# Refining a nanobody against an antibiotic biosynthesis monooxygenase

## The starting design

The starting design is a 119-residue nanobody modelled against an antibiotic biosynthesis monooxygenase from Alphaproteobacteria. All structures and binding effects described here come from computation, not experiment.

Target sequence: MSGFVIIVDFRLKEGALAAFRPMIDANATASVRDEPGCRRFDVVEPEEEPGRILIYEIYDDAAAFEYHCRTPHFLNFDAQSAPLLNEKKIIRAALVCEGSS

Starting nanobody: QVQLVESGGGLVQAGGSLRLSCTASGRTLSDYTVAWFRQAPGKEREFLATVYAENDIKYYMDSVKGRFTISRDKGKNTVYLQMDSLKPEDTAVYYCTARASIYSVTLYWGQGTQVTVSS

Folding the sequences together gives this model.
């Protein structure tokens, strides 16, 4: 049962980070808390790249991600954040190895 | 390019209704995710409602849920915002927006239409 991975690369409009972070943080928290099929949802800031946010998400499968896209917390994030973005790139991938201790 | 025009704003008493329209030139609006925003004087722009292009799913902010209804008329290339049970705090300039998908960052804006709700 390998996981289904989503990686999102957001590049924000100048000055938008302070508004964007609460939105994405709320989506991340609600996704893990409320979705049985969401295993992980990390919000990542690359060093020395202000206004860039990366998201690392793991779902049970593609259907679990499709469910995520219909949740109220996703729809709220998507609709409110749309004006803040310069770029959005989404990668869909299989989890082929998870390094655990 | 998509050019959006809002209409249907005006003055209405509290408890009344208005229907806002958003039309597009140059492109078929039914292929776009359309959203309504508003901005009251001295306040930040606020998202209200959206209808998604791919699946026609609708989402509403709690402040307007049950009072506002977003809908499409494909025959007229128009998206509507039906606003019922209007309150003075709904007074604002209302904007229609369009984007091609959840993956698109290009967001087209109309010029806005004024809605004024008197007490």
């Amino acid at each position: 049962m390998s996981g289904f991975v989503i990686i999102v690369d957001f590049r924000l409009k100048e000055g938008a980070l302070a508004a964007f972070r609460p939105m994405i943080d709320a989506n991340a928290t609600a996704s893990v808390r409320d979705e049985p099929g969401c295993r992980r949802f990390d919000v990542v800031e690359p060093e020395e790249e202000p206004g860039r946010i990366l998201i690392y998400e793991i779902y049970d499968d593609a259907a679990a991600f499709e469910y995520h896209c219909r949740t109220p917390h996703f729809l709220n994030f998507d609709a409110q954040s749309a004006p803040l973005l310069n770029e959005k790139k989404i990668i869909r991938a299989a989890l082929v190895c998870e390094g655990s201790s | 390019q998509v050019q959006l025009v809002e209409s249907g704003g005006g003055l209405v008493q509290a408890g009344g209704s208005l229907r806002l329209s958003c039309t597009a030139s140059g492109r078929t609006l039914s292929d776009y995710t359309v959203a309504w925003f508003r901005q009251a004087p001295g306040k930040e722009r606020e998202f209200l409602a959206t209808v998604y292009a791919e699946n026609d799913i609708k989402y509403y902010m709690d402040s307007v849920k049950g009072r506002f209804t977003i809908s499409r008329d494909k025959g007229k290339n128009t998206v509507y915002l039906q606003m019922d049970s209007l309150k003075p705090e709904d007074t604002a300039v209302y904007y229609c927006t369009a984007r091609a998908s959840i993956y698109s960052v290009t967001l087209y804006w109309g010029q806005g239409t004024q809605v004024t709700v008197s007490s």

Residues are numbered sequentially along each chain, without an antibody numbering scheme.

The nanobody lies across a helical stretch of the target and an adjoining strand. In CDR2, I57 meets the target's R70, Y52 touches L75 and hydrogen-bonds to D78, and Y59 covers P72 and L75 while hydrogen-bonding to N76. In CDR3, R99 forms a salt bridge with the target's D78, L107 rests against A82 and P83, and I102, Y103 and V105 line the strand from N86 to I90. The framework's F37 and W109 also meet the target's P83, while F47 lies over A79 and Q80.

Each round makes replacements in the best design so far and is compared with it.

## Round 1: D56G

Replacing D56 in CDR2 with glycine has a positive predicted effect. Neither residue touches the target steadily, but elsewhere the binder's M61 gains contact with the target's Q80, and I102 with D78. Glycine permits backbone angles that other residues resist, so it may help the loop settle, though the contacts do not establish this. G56 is carried forward.

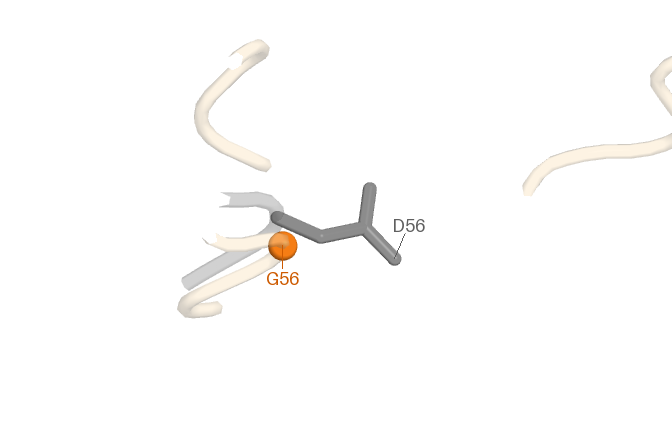
D56G, with no target residue near enough to draw; close-ups show old side chains in gray, new ones in orange and target residues in blue. Dashes in these pictures mark polar contacts in a single prediction; the text goes by what most predictions agree on, which may be fewer bonds.

## Round 2: V105K and L107M

With V105K and L107M in CDR3, the predicted effect is strongly negative, and no reliable binding arrangement emerges. V105 had lain along the target's L85 to K88, and L107 against A82 and P83. Both compact, branched side chains become flexible ones, and the lysine might also be repelled by the target's K88. Either replacement could be responsible.

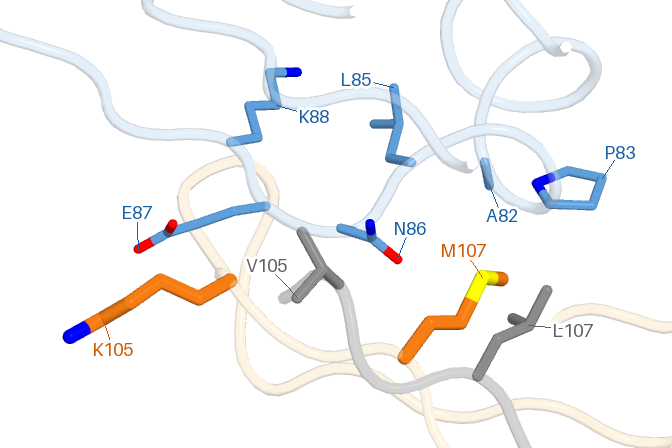
V105K and L107M beside the target's A82, P83 and L85 to K88.

## Round 3: L107R

L107R alone has a strongly negative predicted effect. The leucine covered the target's A82 and P83, whereas the arginine variant cannot be placed with confidence. This small nonpolar patch probably offers nothing to compensate for burying a charge.

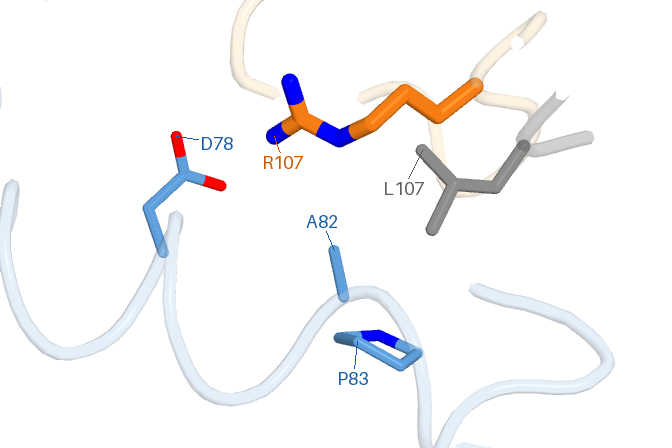
L107R near the target's D78, A82 and P83.

## Round 4: Y52D and Y59H

For Y52D and Y59H in CDR2, the prediction is sharply negative. The tyrosines had both touched the target's L75 and supplied hydrogen bonds to D78 and N76, and without them the complex is uncertain. Reduced coverage of the helix, or an aspartate close to the target's D78, could explain the result.

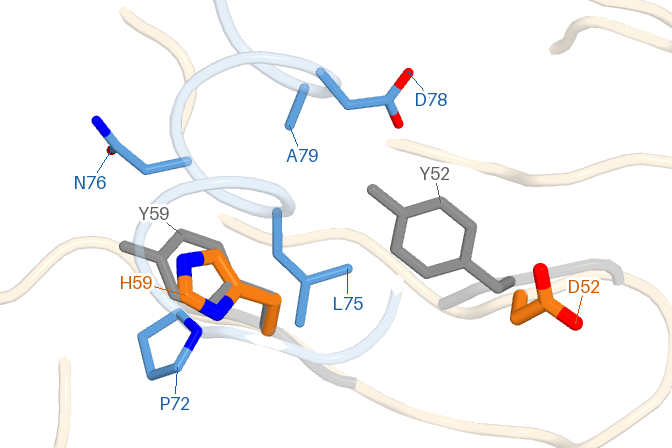
Y52D and Y59H laid onto the earlier pose, with the target's P72, L75, N76, D78 and A79.

## Round 5: Y52T and R99Y

Combining Y52T in CDR2 with R99Y in CDR3 gives a large negative predicted effect. T52 only grazes the target's L75 and no longer bonds to D78. Y99 hydrogen-bonds to D78, but lacks arginine's salt bridge and its contact with A82. The binder's Y59 also loses its bond to N76. A neutral hydrogen bond may be a poor substitute for a charge pair, although neither edit is tested alone.

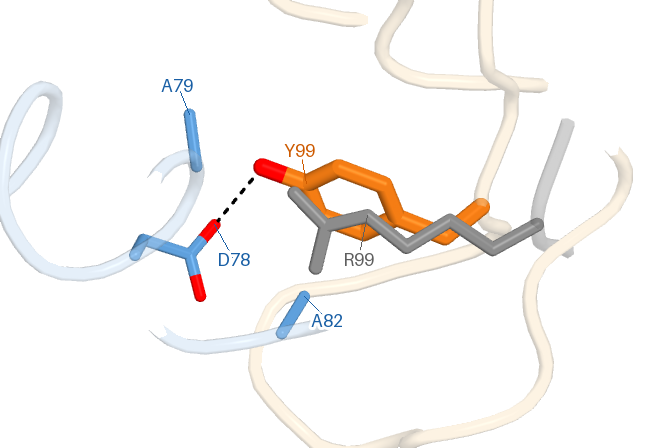
R99Y beside the target's D78, A79 and A82.

## Round 6: Y52N and N55E

Y52N and N55E, both in CDR2, have a strongly positive predicted effect. N55 had no steady partner, whereas E55 forms a salt bridge with the target's R70. N52 keeps contact with L75 but gives up D78. The binder's T50 now meets L75 and A79, and I57 also reaches L75.

The new charge pair and closer seating on the helix plausibly outweigh the losses, which include Y59's hydrogen bond to N76 and the contacts gained in round 1. The credit belongs to the pair, and both replacements are kept.

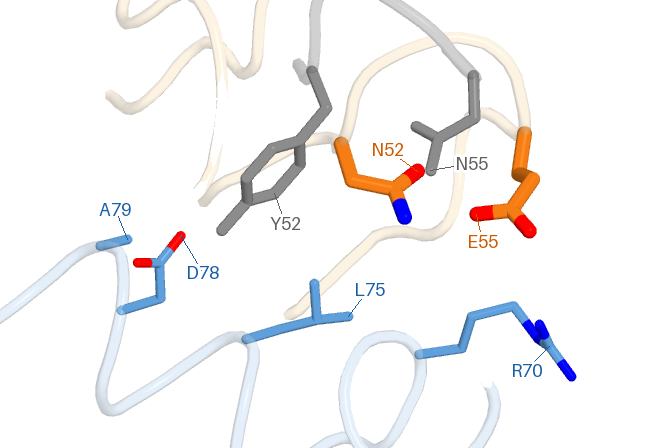
Y52N and N55E with the target's R70, L75, D78 and A79.

## Round 7: Y59K and V105T

The predicted effect of Y59K in CDR2 with V105T in CDR3 is strongly negative, leaving the binder's position unresolved. Y59 had covered the target's P72, L75 and N76, and V105 had touched L85 and E87. Lysine lacks the flat ring, while threonine keeps valine's shape but adds polarity, so either patch may have suffered.

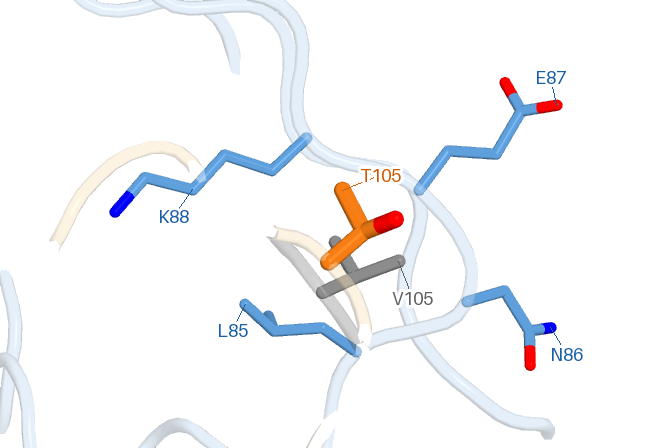
V105T laid onto the earlier pose, alongside the target's L85 to K88.

## Round 8: E55N and R99N

Asparagines at both positions, E55N and R99N, produce a large negative predicted effect. N55 still touches the target's R70 but cannot form a salt bridge. N99 has no steady contact, whereas R99 bonded to both the side chain and backbone of D78 and touched A82. Losing both charge pairs is the likely cause, though their shares cannot be separated.

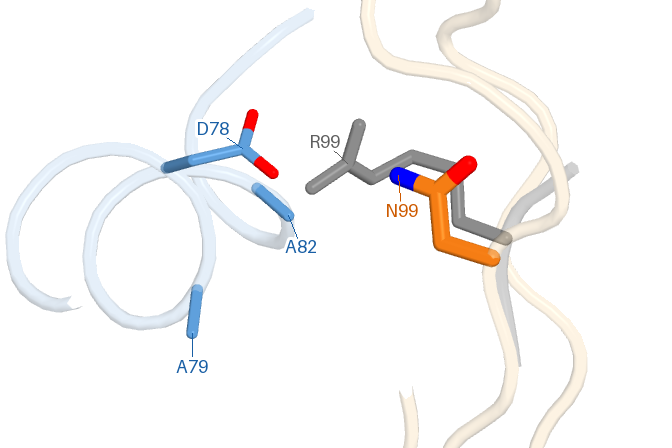
R99N near the target's D78, A79 and A82.

## Round 9: L107S

L107S is negative in its predicted effect. Serine only brushes the target's A82 and leaves P83. The binder's R99 no longer sits near the like charge of the target's K88, but that does not rescue the design. Together with round 3, this suggests that position 107 needs nonpolar bulk.

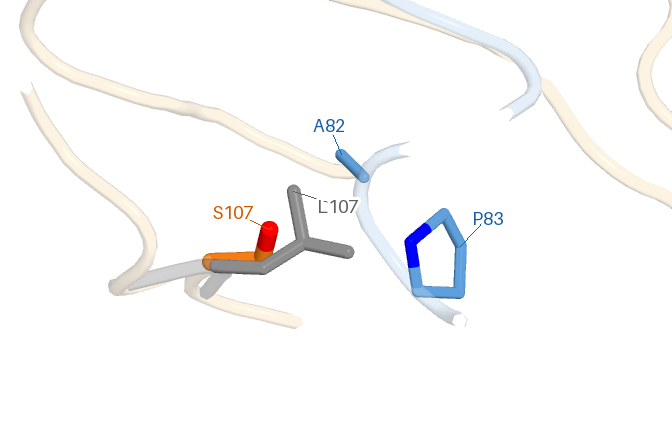
L107S facing the target's A82 and P83.

## Round 10: K58T

The predicted effect of K58T in CDR2 is essentially neutral. Lysine and threonine both have only marginal contact with the target's L75, so little changes at the interface. K58 stays.

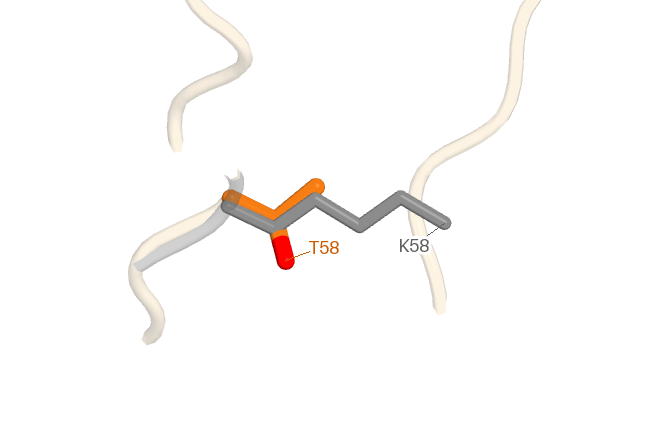
K58T, with no target residue close enough to show.

## Round 11: I57L and R99K

Pairing I57L in CDR2 with R99K in CDR3 yields a positive predicted effect. L57 retains contact with the target's R70 but not L75. K99 preserves the salt bridge to D78 and the contact with A82. It gives up arginine's backbone hydrogen bond, but also avoids its close approach to the target's positive K88. Reduced repulsion may help, although neither edit is isolated. Both are carried forward.

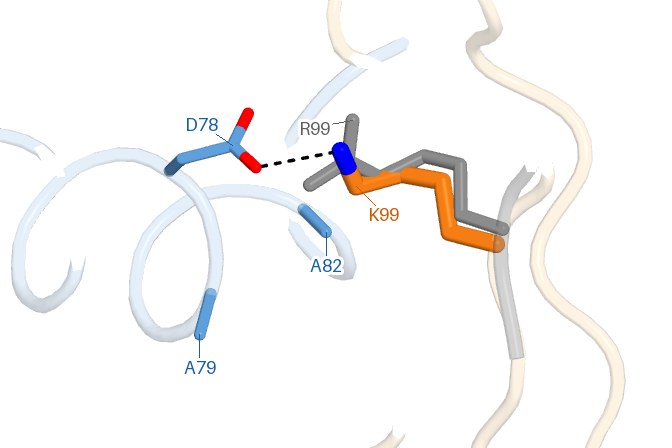
R99K beside the target's D78, A79 and A82.

## Round 12: E55D and I102W

E55D in CDR2 and I102W in CDR3 give a strongly negative prediction. The shorter aspartate scarcely reaches the target's R70, and the salt bridge disappears. W102 keeps isoleucine's contacts with F65 and F74 and its backbone bond to K88, while spreading onto C69 and I90. The binder's T50 loses L75.

More contact is evidently no guarantee of improvement. The acid may be too short, the ring too bulky, or both.

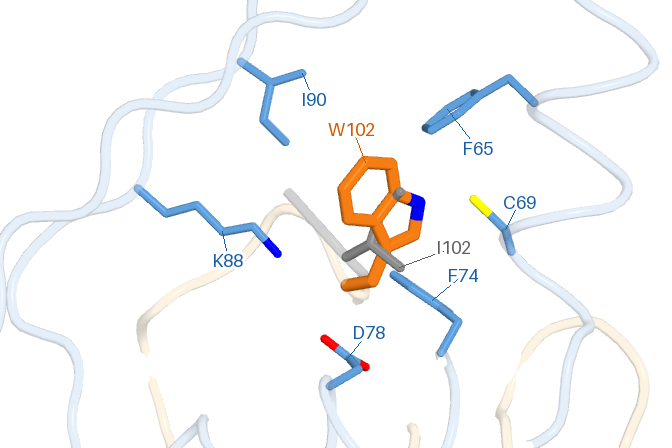
I102W among the target's F65, C69, F74, D78, K88 and I90.

## Round 13: K58T

Tried on the updated design, K58T again has a negligible predicted effect. Either side chain merely skims the target's L75, consistent with a peripheral position. The lysine remains.

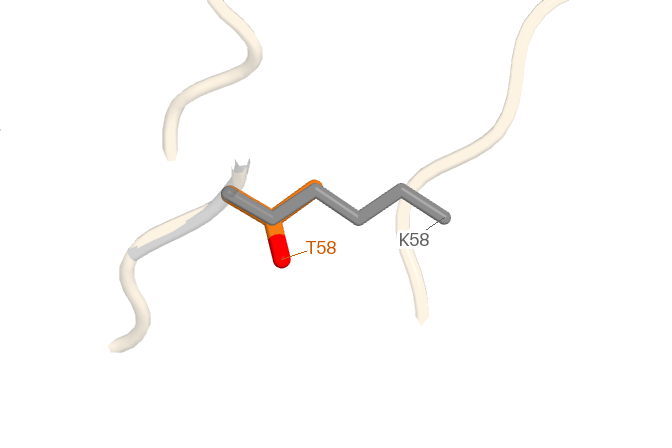
K58T, again without a target residue near enough to draw.

## Round 14: T50E and L57A

For T50E and L57A in CDR2, the predicted effect is heavily negative, with no dependable placement of the binder. T50 had fitted against the target's L75 and A79, a nonpolar spot that probably suits a larger, charged residue poorly. Alanine also removes most of the side chain that met R70.

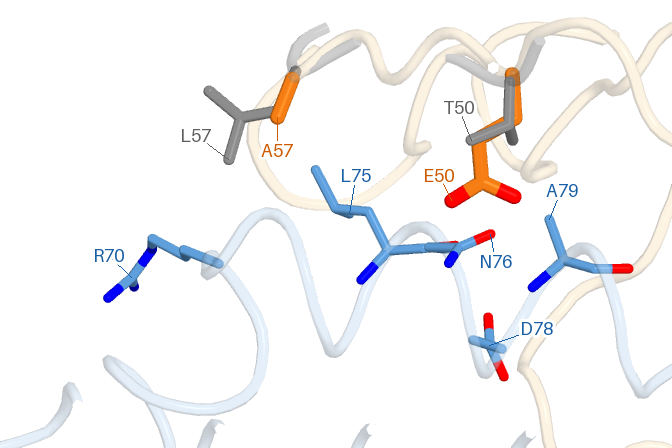
T50E and L57A laid onto the earlier pose, with the target's R70, L75, N76, D78 and A79.

## Round 15: Y103A and L107G

Trimming CDR3 with Y103A and L107G has a large negative predicted effect, and the complex becomes uncertain. Y103 had touched the target's I90 and hydrogen-bonded to R92, while L107 covered A82 and P83. Since shrinking L107 already hurt in round 9, this round cannot establish how much Y103 matters.

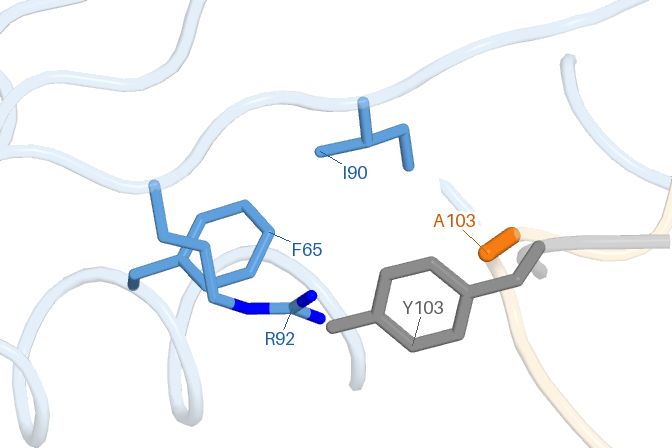
Y103A near the target's F65, I90 and R92.

## Round 16: Y59N

On its own, Y59N is strongly negative in the prediction. Tyrosine lay against the target's P72 and N76, but asparagine instead bonds to the backbone of R70, and the whole binder shifts. Its F37 moves from P83 to A79, and F47 from N76 and A79 to P72 and L75. The tyrosine ring apparently helps hold the binder in register along the helix.

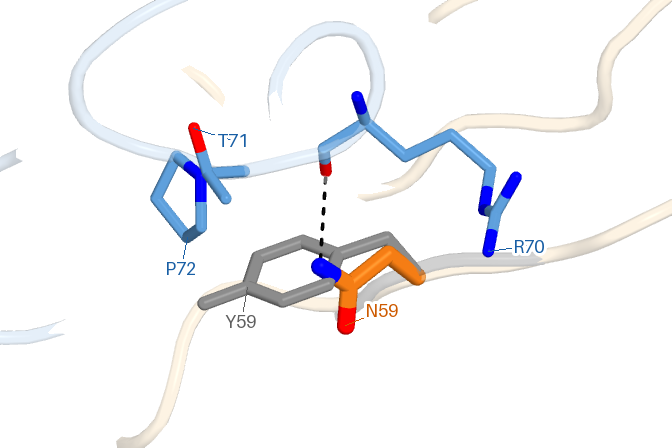
Y59N with the old binder laid onto the new pose, near the target's R70, T71 and P72.

## Round 17: Y59K

Y59K alone also brings a strongly negative predicted effect. Lysine retains the target's N76 but loses P72, while the binder's F47 loses N76 and V105 loses L85. Aromatic rings sit well against proline, which may explain why neither lysine nor asparagine substitutes here. This replacement could also account for round 7 without any harm from V105T.

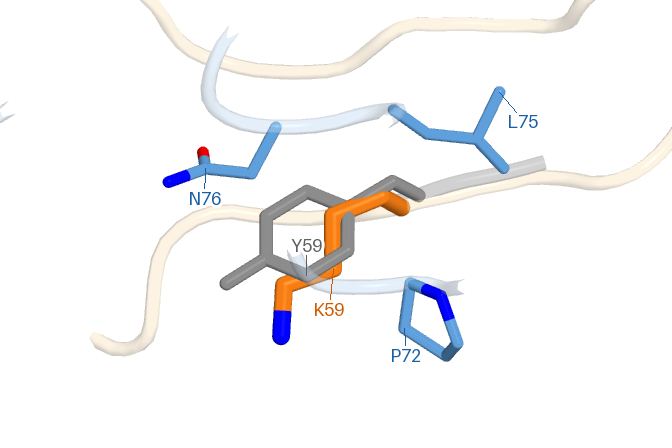
Y59K beside the target's P72, L75 and N76.

## Round 18: N52Y and L107F

With N52Y in CDR2 and L107F in CDR3, the predicted effect is sharply negative, and no trustworthy arrangement is found. N52 had touched the target's L75, and L107 had covered A82 and P83. The larger rings may crowd these sites, but tyrosine occupied position 52 in earlier, well-defined complexes, and the cause remains open.

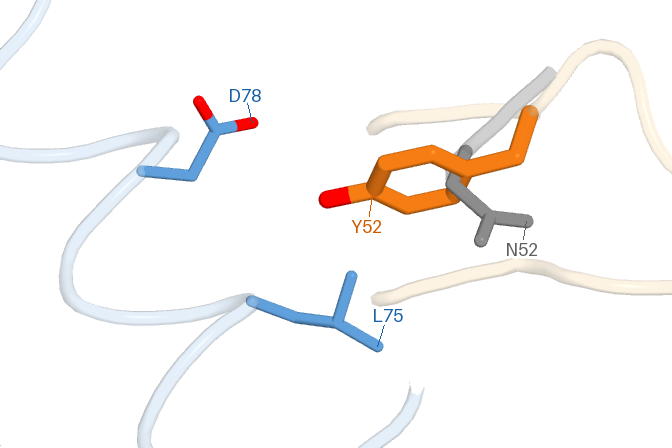
N52Y near the target's L75 and D78.

## The final design

The best design overall comes from round 11. It carries Y52N, N55E, D56G, I57L and R99K, has a confidently modelled interface, and is predicted to be far better than the start.

Final nanobody: QVQLVESGGGLVQAGGSLRLSCTASGRTLSDYTVAWFRQAPGKEREFLATVNAEEGLKYYMDSVKGRFTISRDKGKNTVYLQMDSLKPEDTAVYYCTAKASIYSVTLYWGQGTQVTVSS

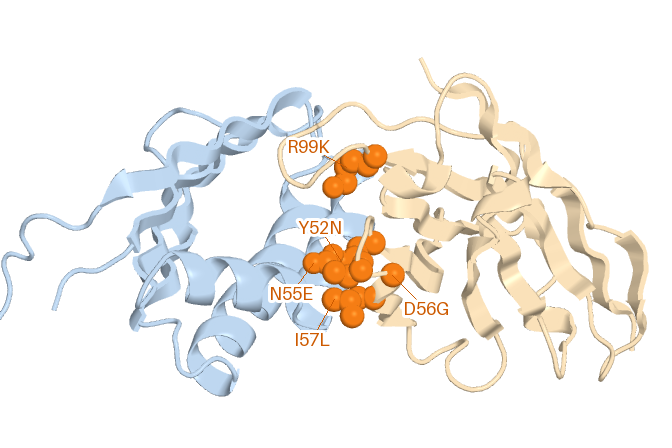
The final complex, with the target in pale blue, the binder in pale orange and side chains that differ from the start as orange spheres.

## What this target wants

The predictions favor complementary charges at the target's R70 and D78, supplied by the binder's E55 and K99. Variants that shorten the acid or neutralize either position fare poorly, though always alongside another edit.

The clearest evidence supports tyrosine at binder position 59, against the target's P72 and N76, and leucine at 107, against A82 and P83. Avoid asparagine or lysine at 59, and arginine or serine at 107. Even methionine and phenylalanine at 107 appear only in poorly faring pairs.

Less directly, the predictions favor compact T50 and N52 over the target's L75, leucine at 57 beside R70, and glycine at 56. I102, Y103 and V105 provide largely nonpolar coverage of the target's F65, F74 and neighboring strand, while the unchanged framework residues F37, F47 and W109 support the helical face. Position 58 accepts lysine or threonine. Across this site, the models favor well-placed charges and snug nonpolar side chains over simply adding bulk.